# Recognizing the cysteine-rich loops of a ferredoxin domain

Small side chains and prolines give a binder little to enclose, and exposed backbone repays the loss of its water only if it meets well-placed hydrogen-bonding partners. Such was the problem on this 4Fe-4S ferredoxin-type domain-containing protein, where the site combined cysteine-rich loops, short helices and scattered acidic groups.

Target sequence: MPGLLIRKEIAMALKIFEDCVACGACEPVCPNQAISEGDPLYVIDPEKCTECVGFYDEPQCVPVCPVDCIHPDPGYRETKEELLQKKERLQAS

The starting design was a helical minibinder of 89 residues: PPLSKRERRRLRRHLARLLIAIIFEYVGRGYSKEEIREVARRIMREMFRELSEEEIDRMVDRQVEVYYELFKDPEFREMMREFVRRYFQ

Computed backbone of the complex, before any changes:
Amino acid sequence: MPGLLIRKEIAMALKIFEDCVACGACEPVCPNQAISEGDPLYVIDPEKCTECVGFYDEPQCVPVCPVDCIHPDPGYRETKEELLQKKERLQAS
Amino acid sequence: PPLSKRERRRLRRHLARLLIAIIFEYVGRGYSKEEIREVARRIMREMFRELSEEEIDRMVDRQVEVYYELFKDPEFREMMREFVRRYFQ
Repeated sequence: MPGLLIRKEIAMALKIFEDCVACGACEPVCPNQAISEGDPLYVIDPEKCTECVGFYDEPQCVPVCPVDCIHPDPGYRETKEELLQKKERLQAS
Repeated sequence: PPLSKRERRRLRRHLARLLIAIIFEYVGRGYSKEEIREVARRIMREMFRELSEEEIDRMVDRQVEVYYELFKDPEFREMMREFVRRYFQ
């Protein structure tokens, strides 16, 4: 049945965008250590980002950004179930 | 000459880091949100004269609104202590 989509809660890995000033405030609040300094911007590793599912009710990096440059990445769409499985996988490593 | 994109990013980075530390310190001293906003606006305007006052105030107001309540939480303060120490010691 192509085109028959079951509406799911789709979450997207967060991404740091061009407005980033590289202050670093988002790094210490990530429960998966998914955020690190890049050049010239900080970077979120989509393989480590669970959007805080399983840790907090909301992503912790978004509110601490002084320029509001952290948003969902449409290239990394994951369901809550997939994010919980990702969390379990990361913790078992 | 007008600021390059790189120079403007560097100034905004320094402003953001220093501002987080100011809010951290003043919340710890028991100042009100409004007192912190006023002090921060005055300090940042003096230190970052290359940026417009409108942009400075916008950044100050945003960070005070976000960090004032967060820094009242002891767990969040501890999480951010290393960040504050790294950039303002």

All structures here were predicted, and every judgment of binding was computed from them rather than measured. Each variant made one swap in the baseline, the best design up to that point.

## Helices 1 and 4 around the target's Cys20 to Ala25 loop

Per the model, Phe83Tyr probably left recognition of the target about intact. In binder helix 4, either ring lay against the target's Cys23, Gly24 and Ala25. Tyrosine added a hydrogen bond to the Cys23 backbone without evident benefit, and phenylalanine stayed.

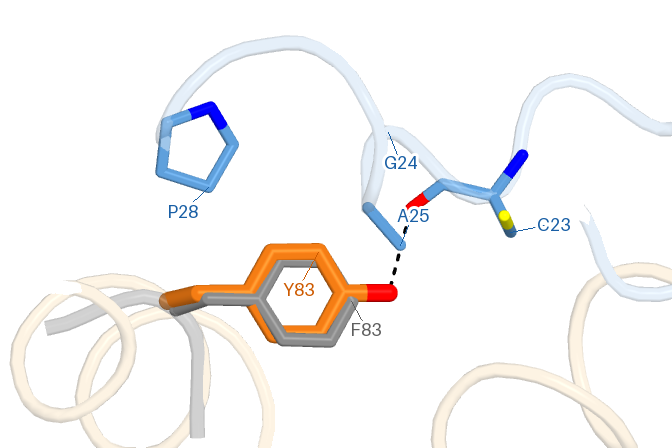
Phe83Tyr beside the target's Cys23, Gly24 and Ala25, with the old side chain gray, the new one orange and target residues blue. The close-ups each come from a single predicted structure, whose polar contacts are dashed; some don't hold up in repeat predictions, and the text doesn't count them.

The Arg9Tyr form of the binder was predicted to grip less tightly. From helix 1, arginine had hydrogen-bonded to the target's backbone at Glu18 and Cys20 and rested against Val21 and Pro40. Tyrosine only grazed Cys20 and Val21, suggesting that a rigid ring could not follow the flexible arginine's path.

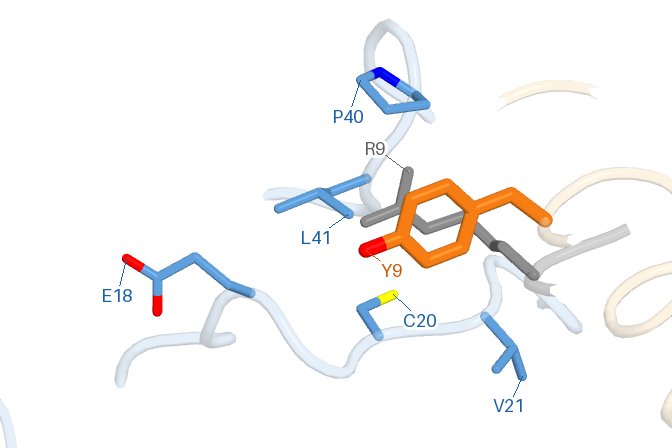
Arg9Tyr with the target's Glu18, Cys20, Val21 and Pro40.

According to the prediction, Phe83Ala made the binder much worse at holding the target. The ring's contact with target residues Cys23 to Ala25 gave way to a faint touch on Pro28. This flat stretch apparently needed a broad cover that a methyl group could not supply.

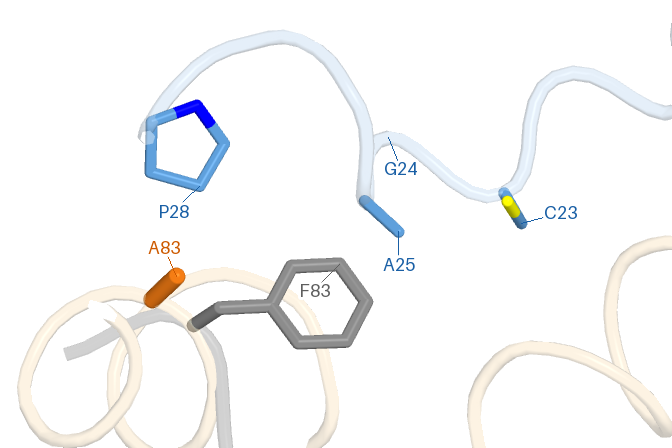
Phe83Ala near the target's Cys23, Gly24, Ala25 and Pro28.

Val84Ile probably enhanced recognition in the model, and it entered the baseline. Neither side chain at this helix 4 position made steady contact with the target, so any effect was presumably indirect. Elsewhere, the binder's Ala16 and Val66 reached the target's Cys23 and Pro63, respectively, and its Arg62 bonded to the backbone of target Val62, while binder Phe76 drew away from target Val64.

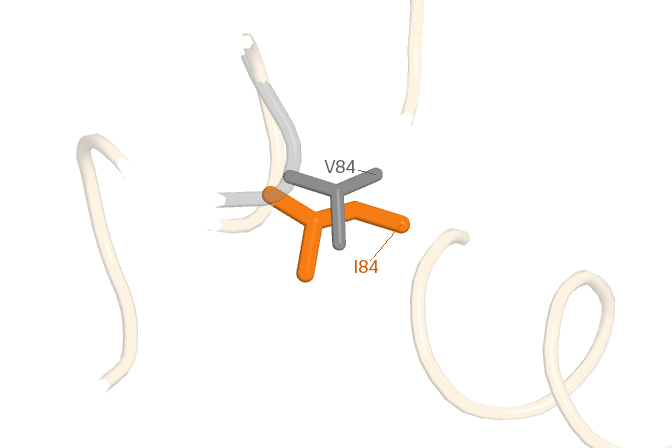
Val84Ile, with no target residue close enough to be drawn.

## The acidic margins and neighboring backbone

The Arg62Tyr variant had a weaker computed grip. In binder helix 3, arginine had formed a salt bridge with the target's Asp68, hydrogen-bonded to its Val62 and Cys65 backbone, and leaned on Pro66. Tyrosine kept only the proline contact, so the lost charge and hydrogen bonds were the likely cost.

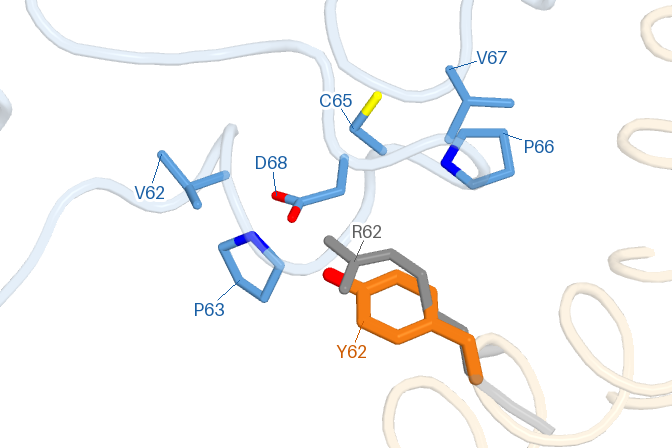
Arg62Tyr among the target's Val62, Cys65, Pro66 and Asp68.

Arg9Asn left the binder far worse at holding the target, according to the prediction. The arginine's bond to the target's Cys20 backbone and its contacts with Val21 and Pro40 dwindled to a brush with Val21. Asparagine was probably too short, and it lacked the charge.

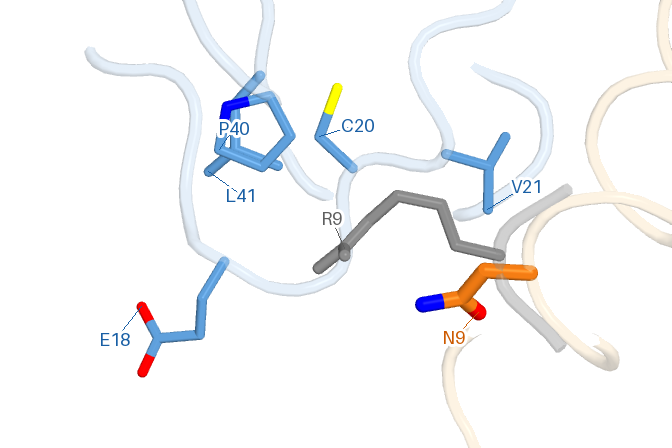
Arg9Asn facing the target's Cys20, Val21 and Pro40.

## The flanks of the site and the cysteine loop

Per the model, Phe76Tyr probably impaired recognition. The helix 4 phenylalanine had sat loosely by the target's Val29 and Val64, whereas tyrosine hydrogen-bonded to its Gln60. The binder's Arg62 meanwhile lost contact with target Val62 and Pro66, so the new bond may have come at the expense of the wider fit.

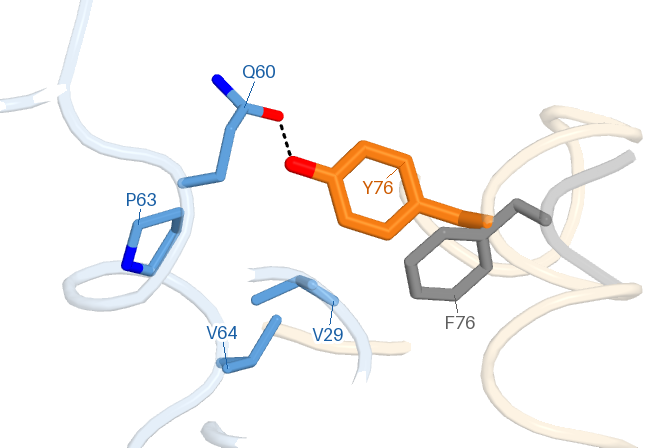
Phe76Tyr near the target's Val29, Gln60 and Val64.

The Arg12Glu form was expected to grip less tightly. This helix 1 arginine had paired with the target's Asp19 and lain against Val21; glutamate made no lasting contact, plausibly because like charges repel. The binder's Arg9 and Arg13 also slipped off that valine.

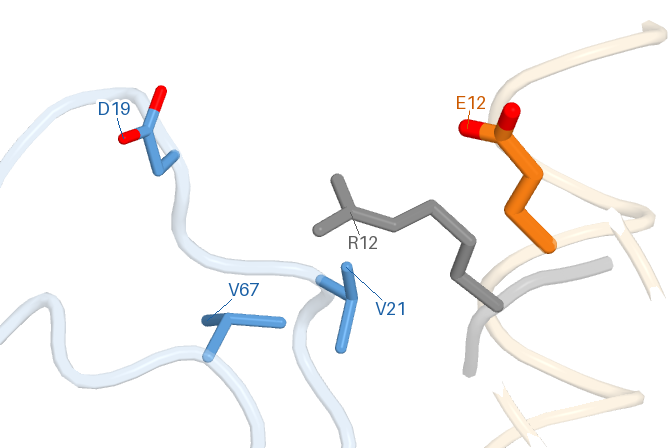
Arg12Glu opposite the target's Asp19 and Val21.

With Arg17Gln, the binder was predicted to be worse at holding the target. Arginine in helix 1 had hydrogen-bonded to the backbone of the target's Ala22 and Cys23. Glutamine kept the Cys23 contacts but missed Ala22, suggesting that the wider guanidinium group spanned this backbone better.

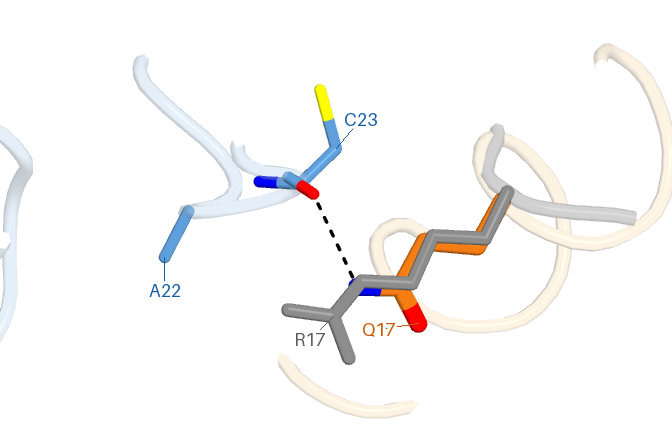
Arg17Gln against the target's Ala22 and Cys23.

In the model, Phe76Glu probably weakened recognition. Light contact with the target's Val29 and Val64 was exchanged for an equally light one with Tyr56. Taken with the tyrosine variant, this implied that position 76 preferred a wholly nonpolar side chain facing the valines.

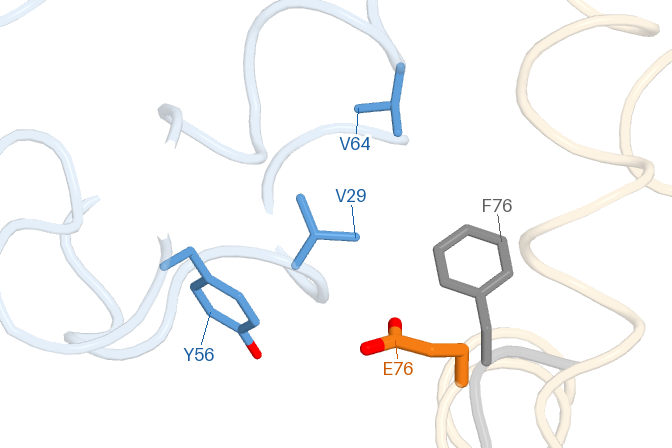
Phe76Glu with the target's Val29, Tyr56 and Val64.

The Arg9Gln variant had a far weaker predicted grip. Glutamine preserved the hydrogen bond to the target's Cys20 backbone but lost the contacts with Val21 and Pro40. That bond was evidently insufficient, and all the replacements tried here pointed to a need for arginine's reach, its charge or both.

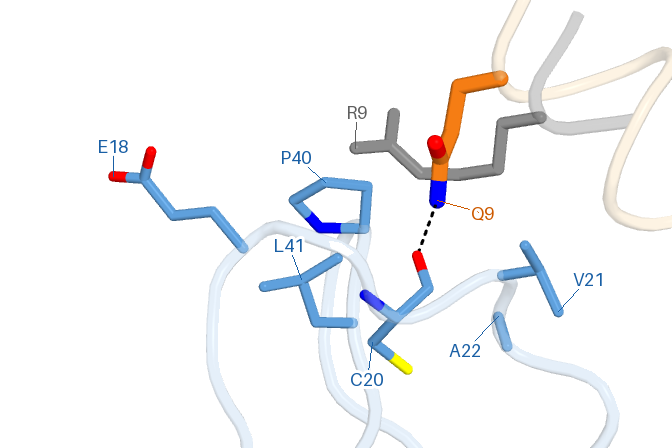
Arg9Gln beside the target's Cys20, Val21 and Pro40.

According to the prediction, Arg86Tyr made the binder worse at holding the target. The arginine, in helix 4, had only skimmed the target's Glu27, and tyrosine found no steady partner. Even a loose attraction between opposite charges may have been useful.

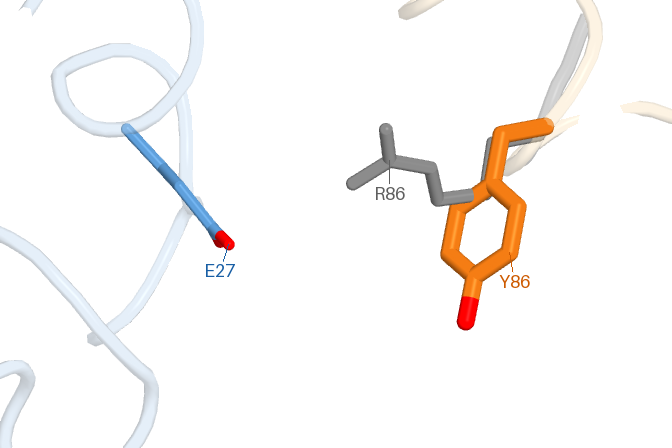
Arg86Tyr near the target's Glu27.

Per the model, Arg13Val probably impaired recognition severely. Arginine had stretched from helix 1 across the target's Val21 and Ala22, but with valine the complex could not be modelled reliably. Short reach and valine's poor fit to helices were possible causes, though there were no dependable contacts to check.

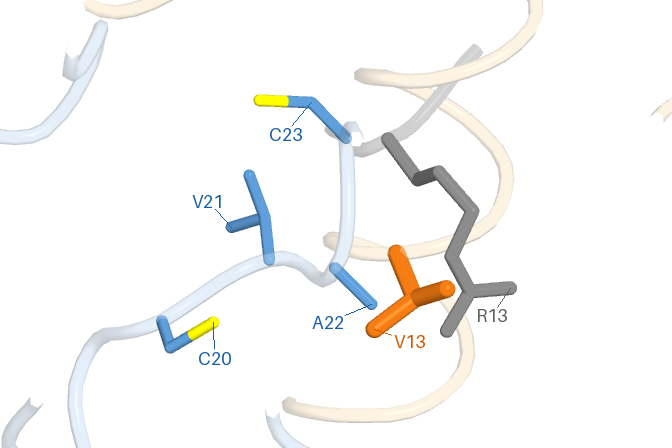
Arg13Val at the target's Cys20, Val21, Ala22 and Cys23.

## Helix 3 along the target's Pro63 to Asp68 segment

The Val66Leu form gripped less tightly in the prediction. The binder's valine had fitted against the target's Pro63, whereas leucine made only glancing contact with Pro63, Cys65 and Pro66. The longer side chain seemed to suit this space less well.

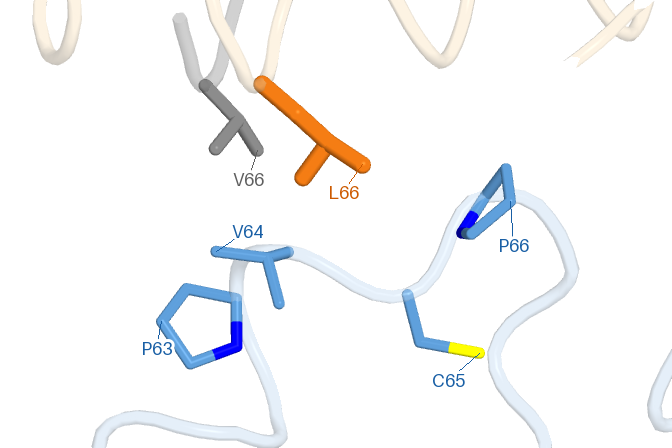
Val66Leu beside the target's Pro63, Cys65 and Pro66.

Arg62Phe was computed to make the binder worse at holding the target. The ring still touched the target's Pro66 and Asp68, but the salt bridge and backbone hydrogen bonds were gone. As with tyrosine, aromatic surface apparently could not replace them.

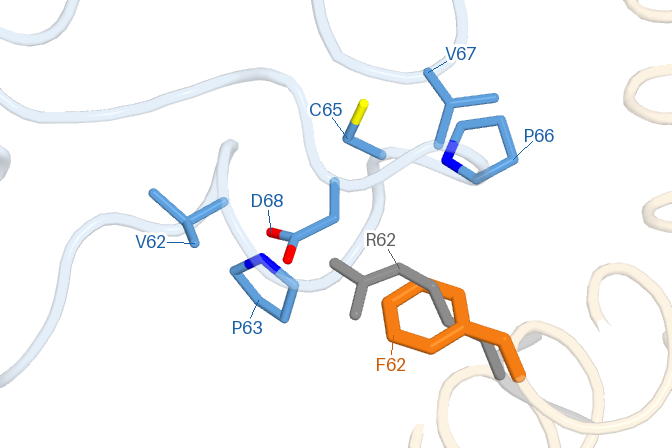
Arg62Phe with the target's Val62, Cys65, Pro66 and Asp68.

Per the model, Gln63Lys probably enhanced recognition, and it was carried into the baseline. The binder's glutamine had bonded to the target's Val64 backbone and rested on Pro66. Lysine kept the proline contact, bonded to the Cys65 backbone instead and added a salt bridge to Asp68, a plausible source of the gain. The binder's Ile20, Phe48 and Leu70 also met the target's Pro66, Val67 and Pro63, respectively, although binder Arg62 gave up its backbone bonds.

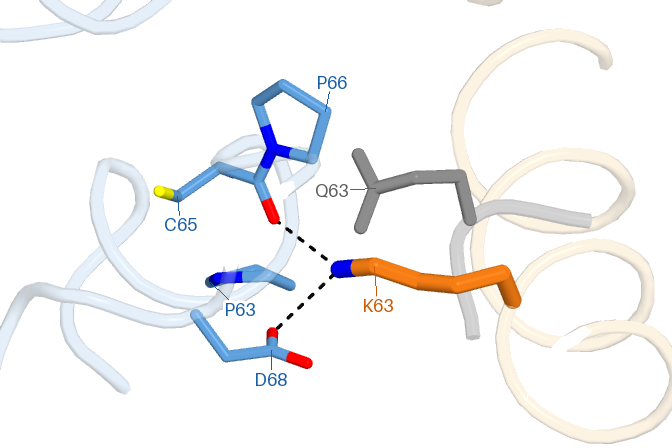
Gln63Lys, with the old binder laid onto the new pose, near the target's Cys65, Pro66 and Asp68.

The Leu70Ile variant was predicted to grip far less tightly. Leucine in helix 3 had nestled against the target's Pro63, while isoleucine merely grazed Val64. The binder's Arg13, Glu75 and Phe76 lost contacts too, suggesting that branching closer to the backbone disturbed the seating of the whole binder.

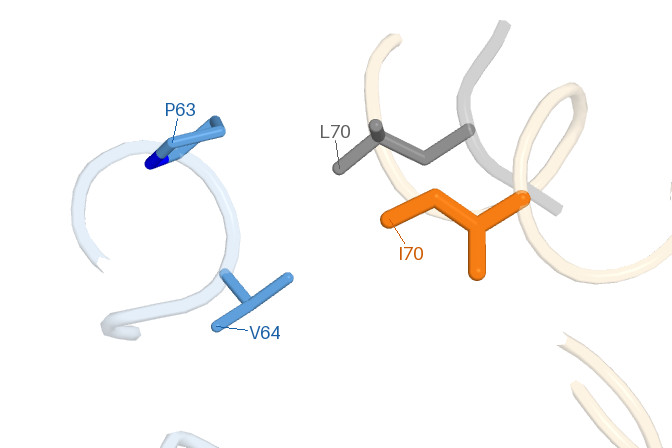
Leu70Ile next to the target's Pro63 and Val64.

## Either side of the cysteine loop

On this baseline, Phe83Tyr made the binder worse at holding the target, according to the prediction. Tyrosine retained contact with the target's Gly24 and Ala25 and again bonded to the Cys23 backbone, but the binder's Phe48, Leu70 and Glu75 lost their partners. The once neutral swap seemed to conflict with the altered fit.

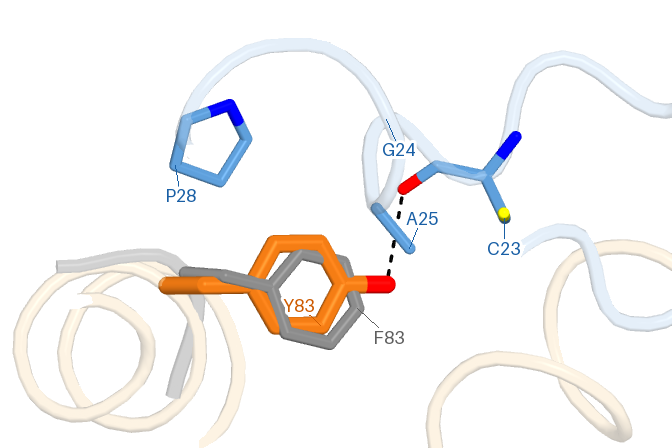
Phe83Tyr over the target's Cys23, Gly24 and Ala25.

In the model, Arg12Lys probably left recognition about intact, and arginine was retained. Both side chains lay against the target's Val21. Set beside the glutamate variant, this suggested that either long, positive side chain could serve near the target's Asp19.

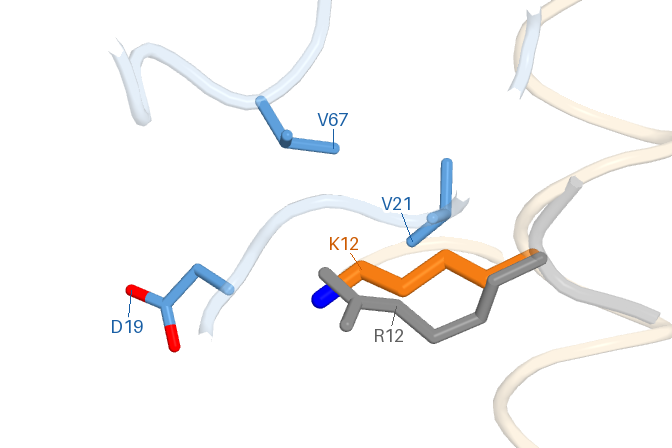
Arg12Lys near the target's Asp19 and Val21.

## The interface as a whole

The best design carried Val84Ile and Gln63Lys. Its interface was modelled with confidence, and its predicted binding was far better than that of the starting design.

Final sequence: PPLSKRERRRLRRHLARLLIAIIFEYVGRGYSKEEIREVARRIMREMFRELSEEEIDRMVDRKVEVYYELFKDPEFREMMREFIRRYFQ

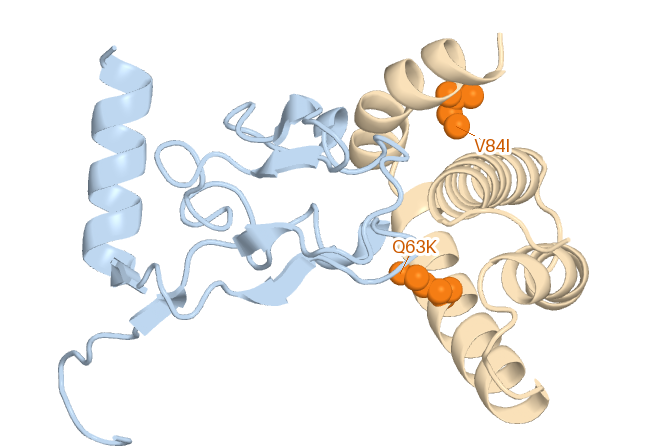
The final complex, with the target pale blue, the binder pale orange, and the side chains changed by Val84Ile and Gln63Lys as orange spheres.

The predictions favored long, positive side chains facing this target's exposed backbone and acids. That meant arginine at binder positions 9, 13 and 17 along the target's Cys20 to Cys23, and arginine or lysine at binder position 12. The binder's Arg62 and Lys63 served the target's Asp68, and its Arg86 served Glu27.

Nonpolar positions called for particular shapes: the binder's Phe83 over target Gly24 and Ala25, its Phe76 by target Val29 and Val64, and its Val66 and Leu70 against target Pro63. Isoleucine was preferred to valine at binder position 84 despite making no steady contact.

The largest predicted losses came from shortening the binder's Arg9 or Arg13, removing the ring of its Phe83, or moving the branch of its Leu70. The predictions also argued against replacing the binder's arginines with aromatic residues, placing an acid opposite the target's Asp19, or adding a hydroxyl to an interface phenylalanine merely to gain a hydrogen bond.